Engineer: The target is an HTH hxlR-type domain-containing protein: MVEFLCGLDAAVAVVGGKWKPLILWALSVEPRRTGELRRELSGVSEKVLTQQLRELERDGVVHREIHQQVPPKVVYRLTRKGAALDRALRPLGEWGEEHMDAIREVRA

The starting nanobody, numbered sequentially along its chain, is: DVQLVESGGGLVQAGGSLRLSCAASGFDFDLHDLYWGRQAPGKGREWVSFIGLGSDDTAYASSVKGRFTISRDNAKNTLYLQMNNLKPEDTALYYCAKENFSADEDDLLSWGQGTQVTVSS

Analyst: Every structure and every effect on binding here is a computed judgment of a predicted interface, not a measurement.

Engineer: How does the variant with A103→P in the nanobody's CDR3 fare against the starting design?

Analyst: It is predicted to fare about equally, so the start remains the current lead. Proline keeps alanine's backbone hydrogen bond to target R33 and adds one to R39, but gives up contact with E36, which may make it an even trade.

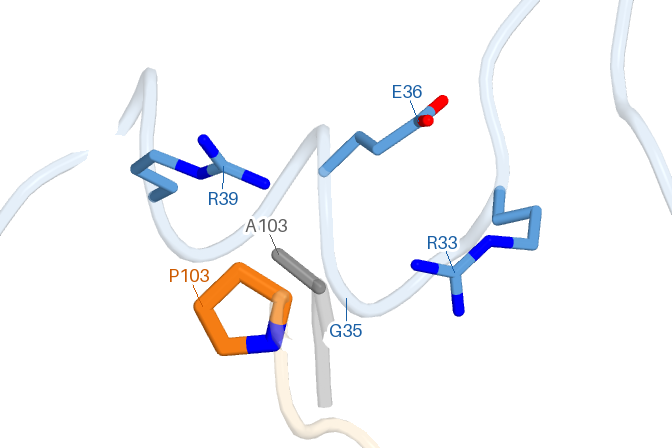
A103→P near target R33, E36 and R39, with the old side chain gray, the new one orange and target residues blue. In every panel, a dashed line is a polar contact in that particular model; only those that persist from model to model count as bonds in the text.

Engineer: Does F101→W in CDR3 make the association less stable?

Analyst: No, predicted stability is about the same, and F101 stays. Both rings rest against target T34 and E46, with tryptophan exchanging T50 for G35. Elsewhere, binder E99 gains a salt bridge to target R33, perhaps offset by binder D28 approaching the like-charged target E46.

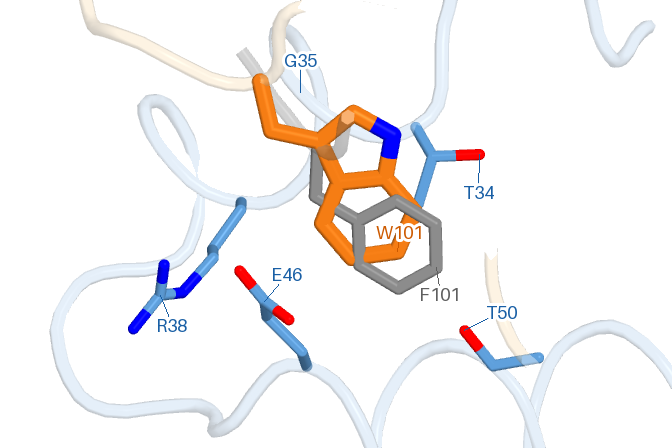
F101→W beside target T34, G35, E46 and T50.

Engineer: Does L53→D in CDR2, with A103→R, retain, exceed or fall short of the current lead's binding?

Analyst: It falls short in the prediction, and neither edit is kept. Binder L53 grazes target R64 and A103 lies against target R39, but the variant cannot be placed reliably. Arginine may be repelled by the target's arginines, though the edits are not separated.

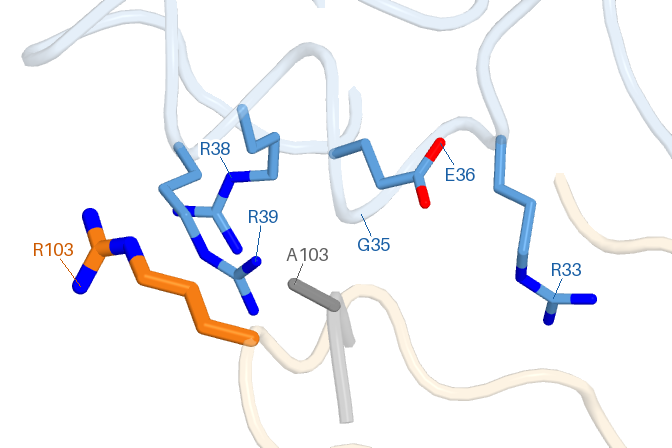
A103→R among target R33, E36, R38 and R39.

Engineer: Does D28→N in CDR1, with E105→S in CDR3, leave the target bound more firmly?

Analyst: Yes, more firmly as modelled, and this becomes the current lead. Where aspartate only brushes target K47, asparagine settles against it and hydrogen-bonds to its backbone and to T50. Serine gives up a salt bridge to target K73 but removes a negative charge near target E36. Either edit, or both, could supply the gain.

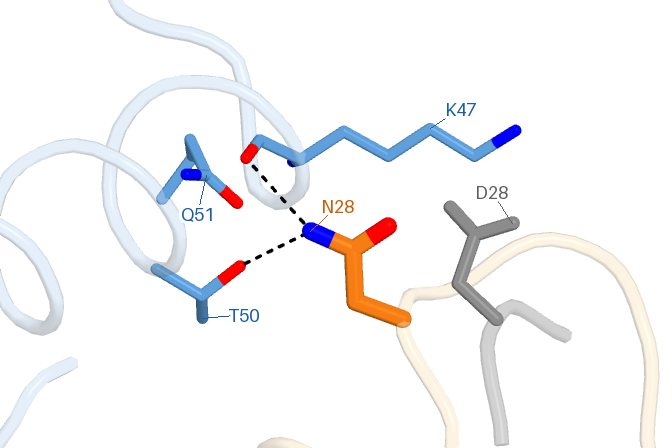
D28→N beside target K47, T50 and Q51.

Engineer: Would Y35→L in CDR1 tighten or loosen the grip?

Analyst: Loosen it, by the prediction, so Y35 stays. Tyrosine lies against target loop residues P71 and P72 and hydrogen-bonds to the P72 backbone. Leucine has neither the flat ring nor the hydroxyl, which may be why the variant has no dependable placement.

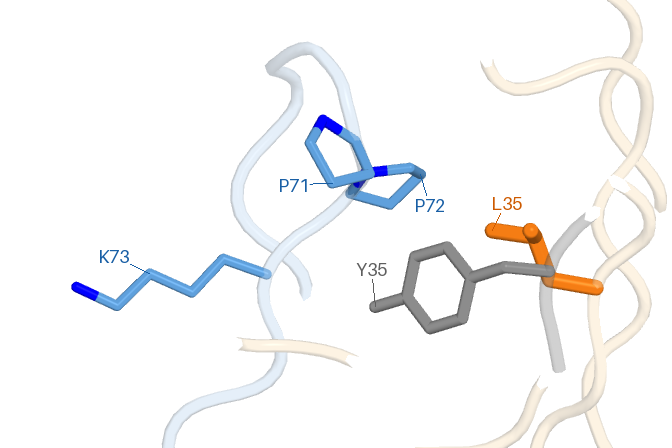
Y35→L beside target P71, P72 and K73.

Engineer: Give a verdict on L31→D with Y35→I, both in CDR1: tighter, looser or the same?

Analyst: Predicted binding is far looser, and both are dropped. Binder L31 leans on T50 and R54 in a target helix, while the variant's contacts are uncertain. Putting a charge there and removing the tyrosine could each do harm.

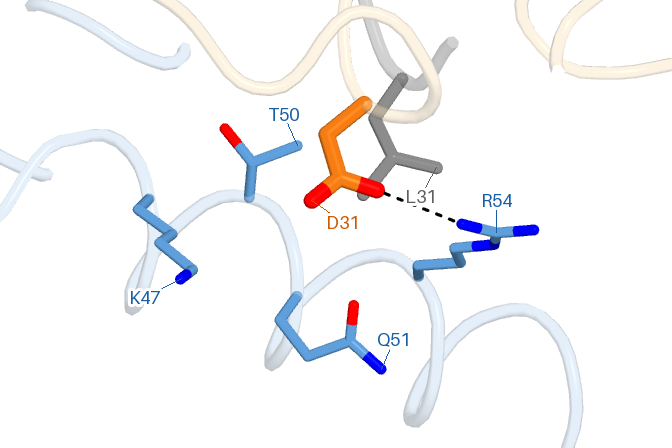
L31→D near target K47, T50 and R54.

Engineer: How does N28→S fare against the current lead?

Analyst: About equally in the prediction, so N28 stays. Serine loses the hydrogen bonds to target K47 and T50, while binder N100 and A103 gain backbone bonds to target R33 and R39. Asparagine's bonds therefore seem dispensable.

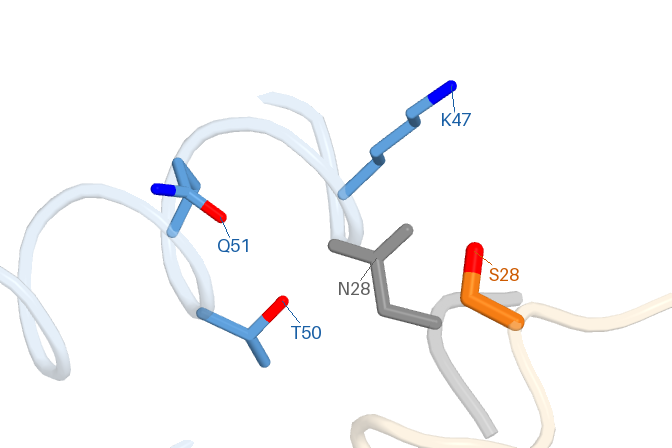
N28→S beside target K47, T50 and Q51.

Engineer: Does E99→Y in CDR3 make the association less stable?

Analyst: Yes, it is computed to be far less stable, and E99 stays. Glutamate forms a salt bridge with target R33 and a hydrogen bond with T34. No trustworthy complex emerges with tyrosine, plausibly because a bulky neutral ring cannot replace that charge pairing.

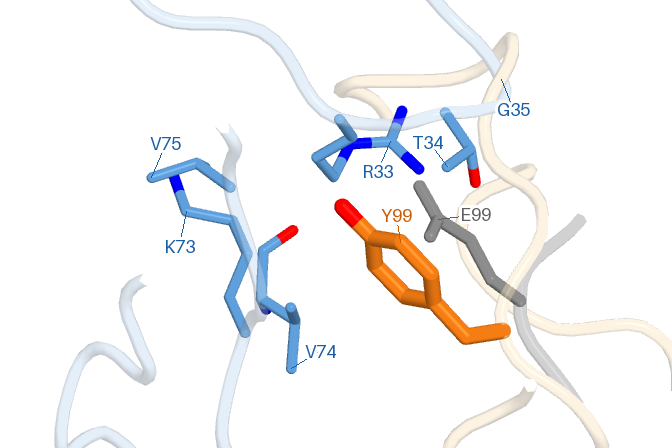
E99→Y laid onto the earlier design's pose, near target R33, T34 and K73.

Engineer: Does G26→A in CDR1, with F101→Y, retain, exceed or fall short of the current lead's binding?

Analyst: It is predicted to retain it, and neither edit is adopted. Alanine just reaches target K47, where glycine has no steady contact. Tyrosine keeps target T34 and E46, loses L49 and makes a backbone hydrogen bond to R38. Position 101 appears to accept different aromatic rings.

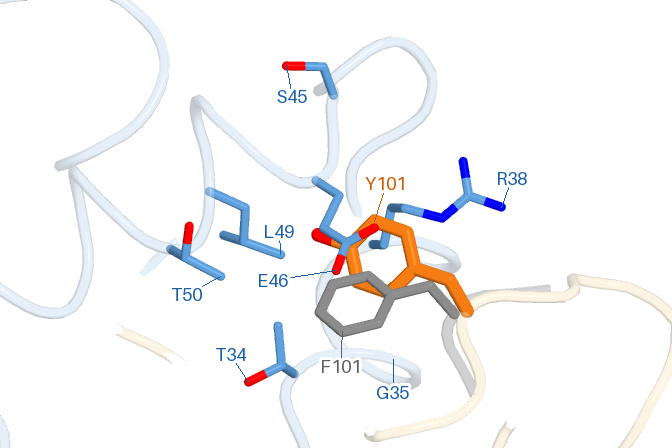
F101→Y among target T34, R38, E46 and L49.

Engineer: Does L31→I leave the target held more firmly?

Analyst: Yes, more firmly in the model, making this the current lead. Isoleucine keeps target T50 and trades R54 for E46. Binder N100 and A103 gain backbone bonds to target R33 and R39, while binder N28 loses its hold on target K47 and T50. A nonpolar side chain that branches nearer the backbone may fit this helix better.

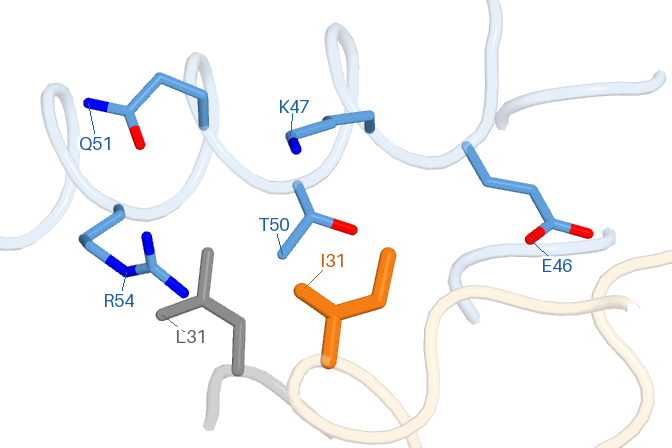
L31→I beside target E46, T50 and R54.

Engineer: Would F50→A in CDR2 tighten or loosen the grip?

Analyst: It is expected to loosen it greatly, so F50 stays. The ring covers a hydrophobic patch of target I66, P72 and V74. Alanine is probably too small to span it, and the variant finds no convincing position.

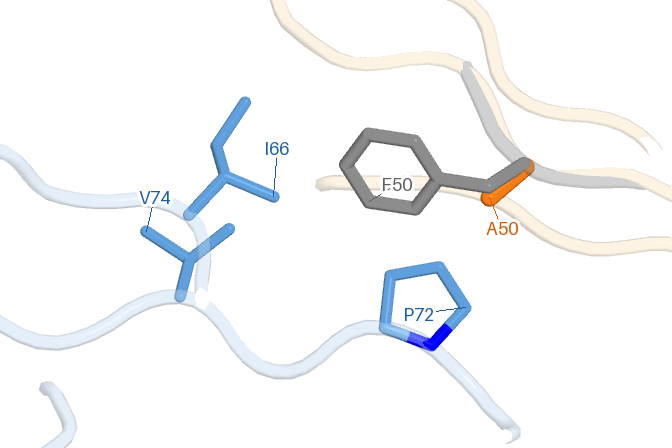
F50→A laid onto the earlier design's pose, facing target I66, P72 and V74.

Engineer: What is the verdict on L53→G: tighter, looser or the same?

Analyst: Much looser, as computed, and L53 stays. In the current lead, leucine rests against target R64, whereas the glycine variant's placement is unresolved. Glycine removes that side chain and may also make CDR2 too flexible.

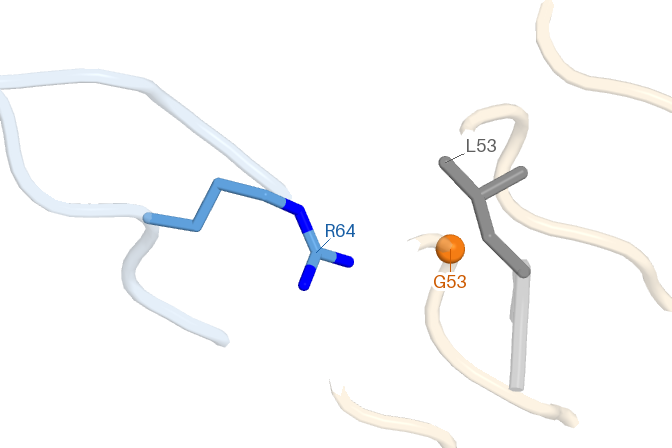
L53→G beside target R64.

Engineer: How does Y35→F fare against the current lead?

Analyst: It is predicted to fare far worse and is set aside. Phenylalanine still meets target P72 but loses P71 and the hydrogen bond to the P72 backbone. The salt bridge from binder E99 to target R33 also goes. Since only the hydroxyl is removed, its bond likely anchors this loop, consistent with the leucine result.

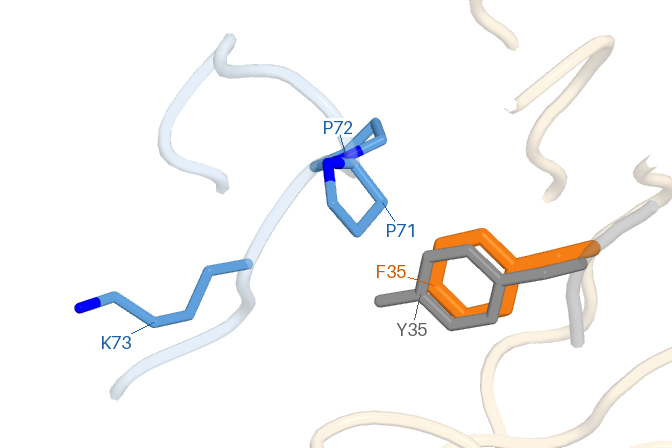
Y35→F beside target P71, P72 and K73.

Engineer: Does D57→Q in CDR2, with L109→V in CDR3, make the association less stable?

Analyst: Yes, modelled stability drops, and neither is kept. Glutamine touches target I66 but turns the salt bridge with R64 into a hydrogen bond, while valine loses leucine's faint contact with target P71. The lost charge pairing is a plausible cause, though it is not isolated.

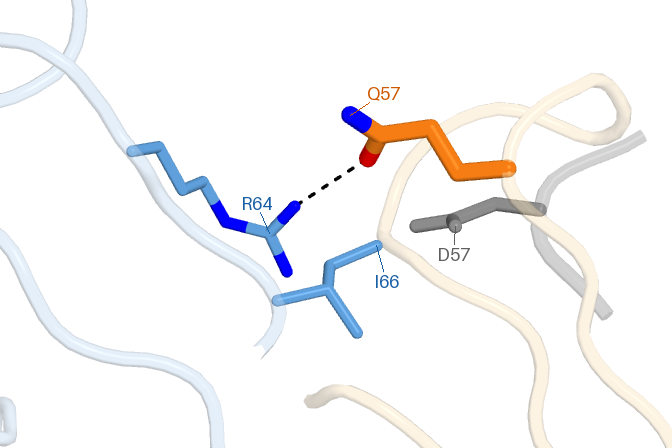
D57→Q beside target R64 and I66.

Engineer: Does A103→P, now made on the current lead, retain, exceed or fall short of its binding?

Analyst: It exceeds it in the prediction and becomes the current lead. Alanine and proline both sit against target R38 and R39 with a backbone bond to R39, so the contacts do not explain the gain. Proline may stiffen a loop shape that suits this background, since the same edit makes little difference to the starting design.

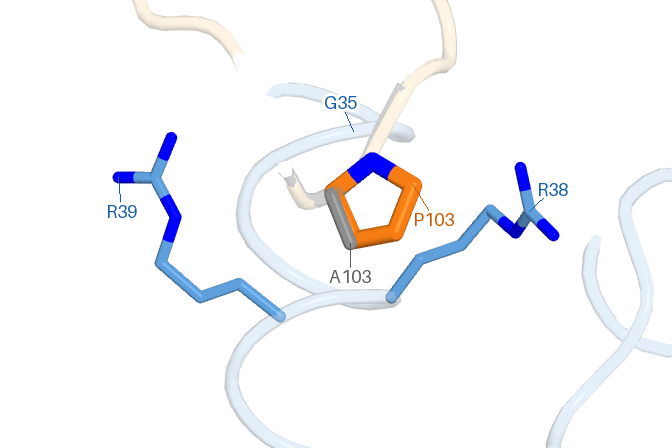
A103→P near target G35, R38 and R39.

Engineer: Do N100→D and S102→N in CDR3 leave the target bound more firmly?

Analyst: No, about as firmly by the prediction, so the current lead stands. Position 100 keeps its backbone bond to target R33, and binder D107 adds another. Position 102 only skims target R38 with either small polar side chain.

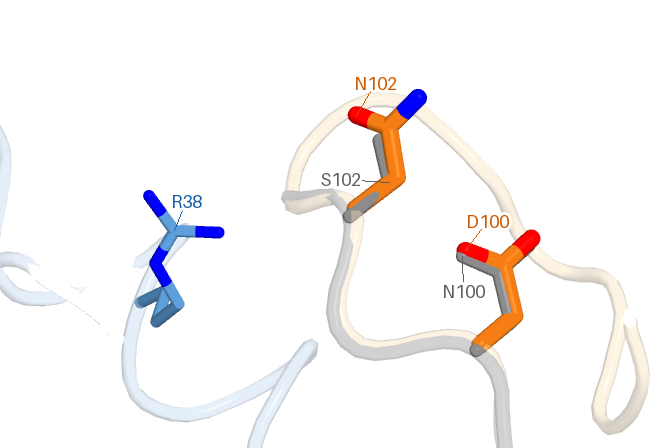
N100→D and S102→N with target R38.

Engineer: Would S102→F tighten or loosen the grip?

Analyst: Loosen it sharply, the prediction says, and S102 stays. Serine makes only glancing contact with target G35 and R38, yet the phenylalanine variant has no reliable bound arrangement. There may be room for asparagine here but not for a large ring.

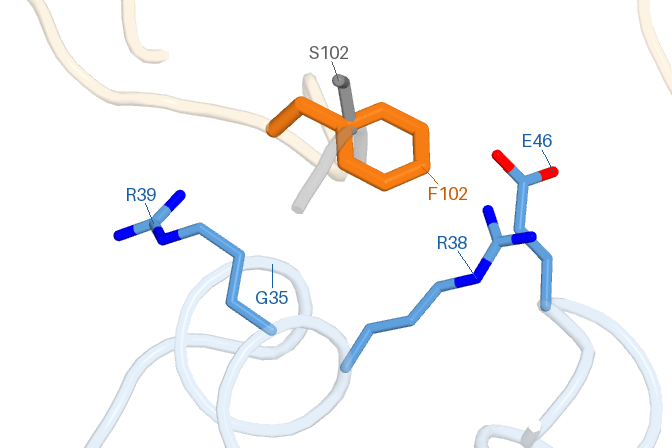
S102→F near target G35, R38, R39 and E46.

Engineer: Give a verdict on Y35→S with L109→W: tighter, looser or the same?

Analyst: Looser as modelled, and both are dropped. Serine makes no lasting target contact, while tryptophan takes up a tyrosine-like role, lying on target P71 and bonding to the P72 backbone. Binder W47, L53 and E99 each lose an interaction, so any compensation appears incomplete.

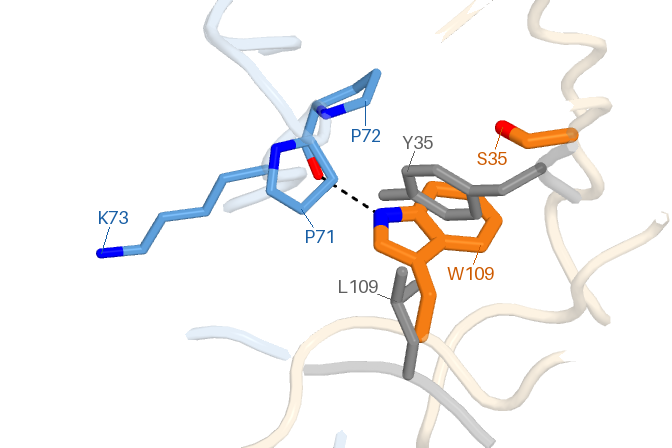
Y35→S and L109→W beside target P71, P72 and K73.

Engineer: How does F101→T fare against the current lead?

Analyst: Far worse in the prediction, so F101 stays. Threonine keeps the contacts with target T34, R38 and E46 and even adds a hydrogen bond to E46, as binder I31 shifts from target E46 to R54. The contacts alone do not explain so large a drop. With tryptophan and tyrosine tolerated, aromatic bulk is probably what is missing.

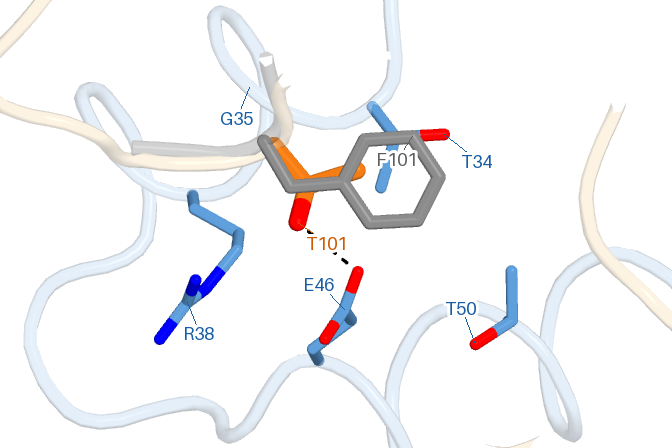
F101→T among target T34, R38 and E46.

Engineer: Which design is best overall?

Analyst: The one carrying D28→N, L31→I, A103→P and E105→S, which has a confidently modelled interface and is predicted to bind far better than the start: DVQLVESGGGLVQAGGSLRLSCAASGFNFDIHDLYWGRQAPGKGREWVSFIGLGSDDTAYASSVKGRFTISRDNAKNTLYLQMNNLKPEDTALYYCAKENFSPDSDDLLSWGQGTQVTVSS

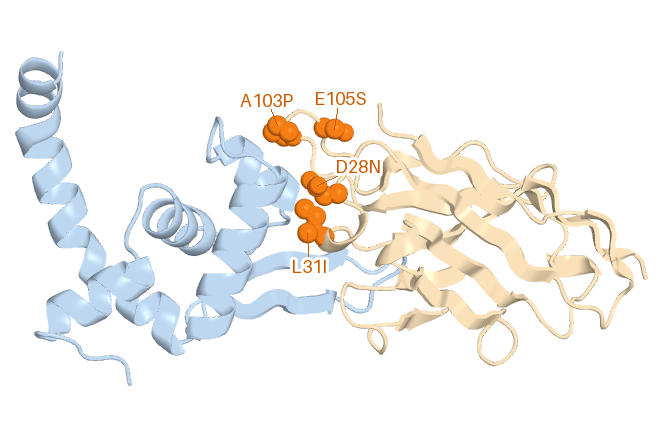
The final complex, with the target pale blue, the binder pale orange and side chains that differ from the start as orange spheres.

Engineer: What does this target want from a binder?

Analyst: Around the target's P71 and P72 loop and neighbouring strands, the predictions favor binder Y35 with its hydroxyl and a large hydrophobic ring at F50. They favor acidic partners for target arginines: binder E99 for R33 and, less certainly, binder D57 for R64, with binder L53 alongside.

Against the target's helices, they favor isoleucine at binder position 31, an aromatic ring at 101 and, once the other edits are present, proline at 103. Neutral residues at binder positions 28 and 105 are favored as a pair. The changes to avoid in the binder are removing the Y35 hydroxyl, shrinking F50, L53 or F101, and placing a bulky ring at 99 or 102.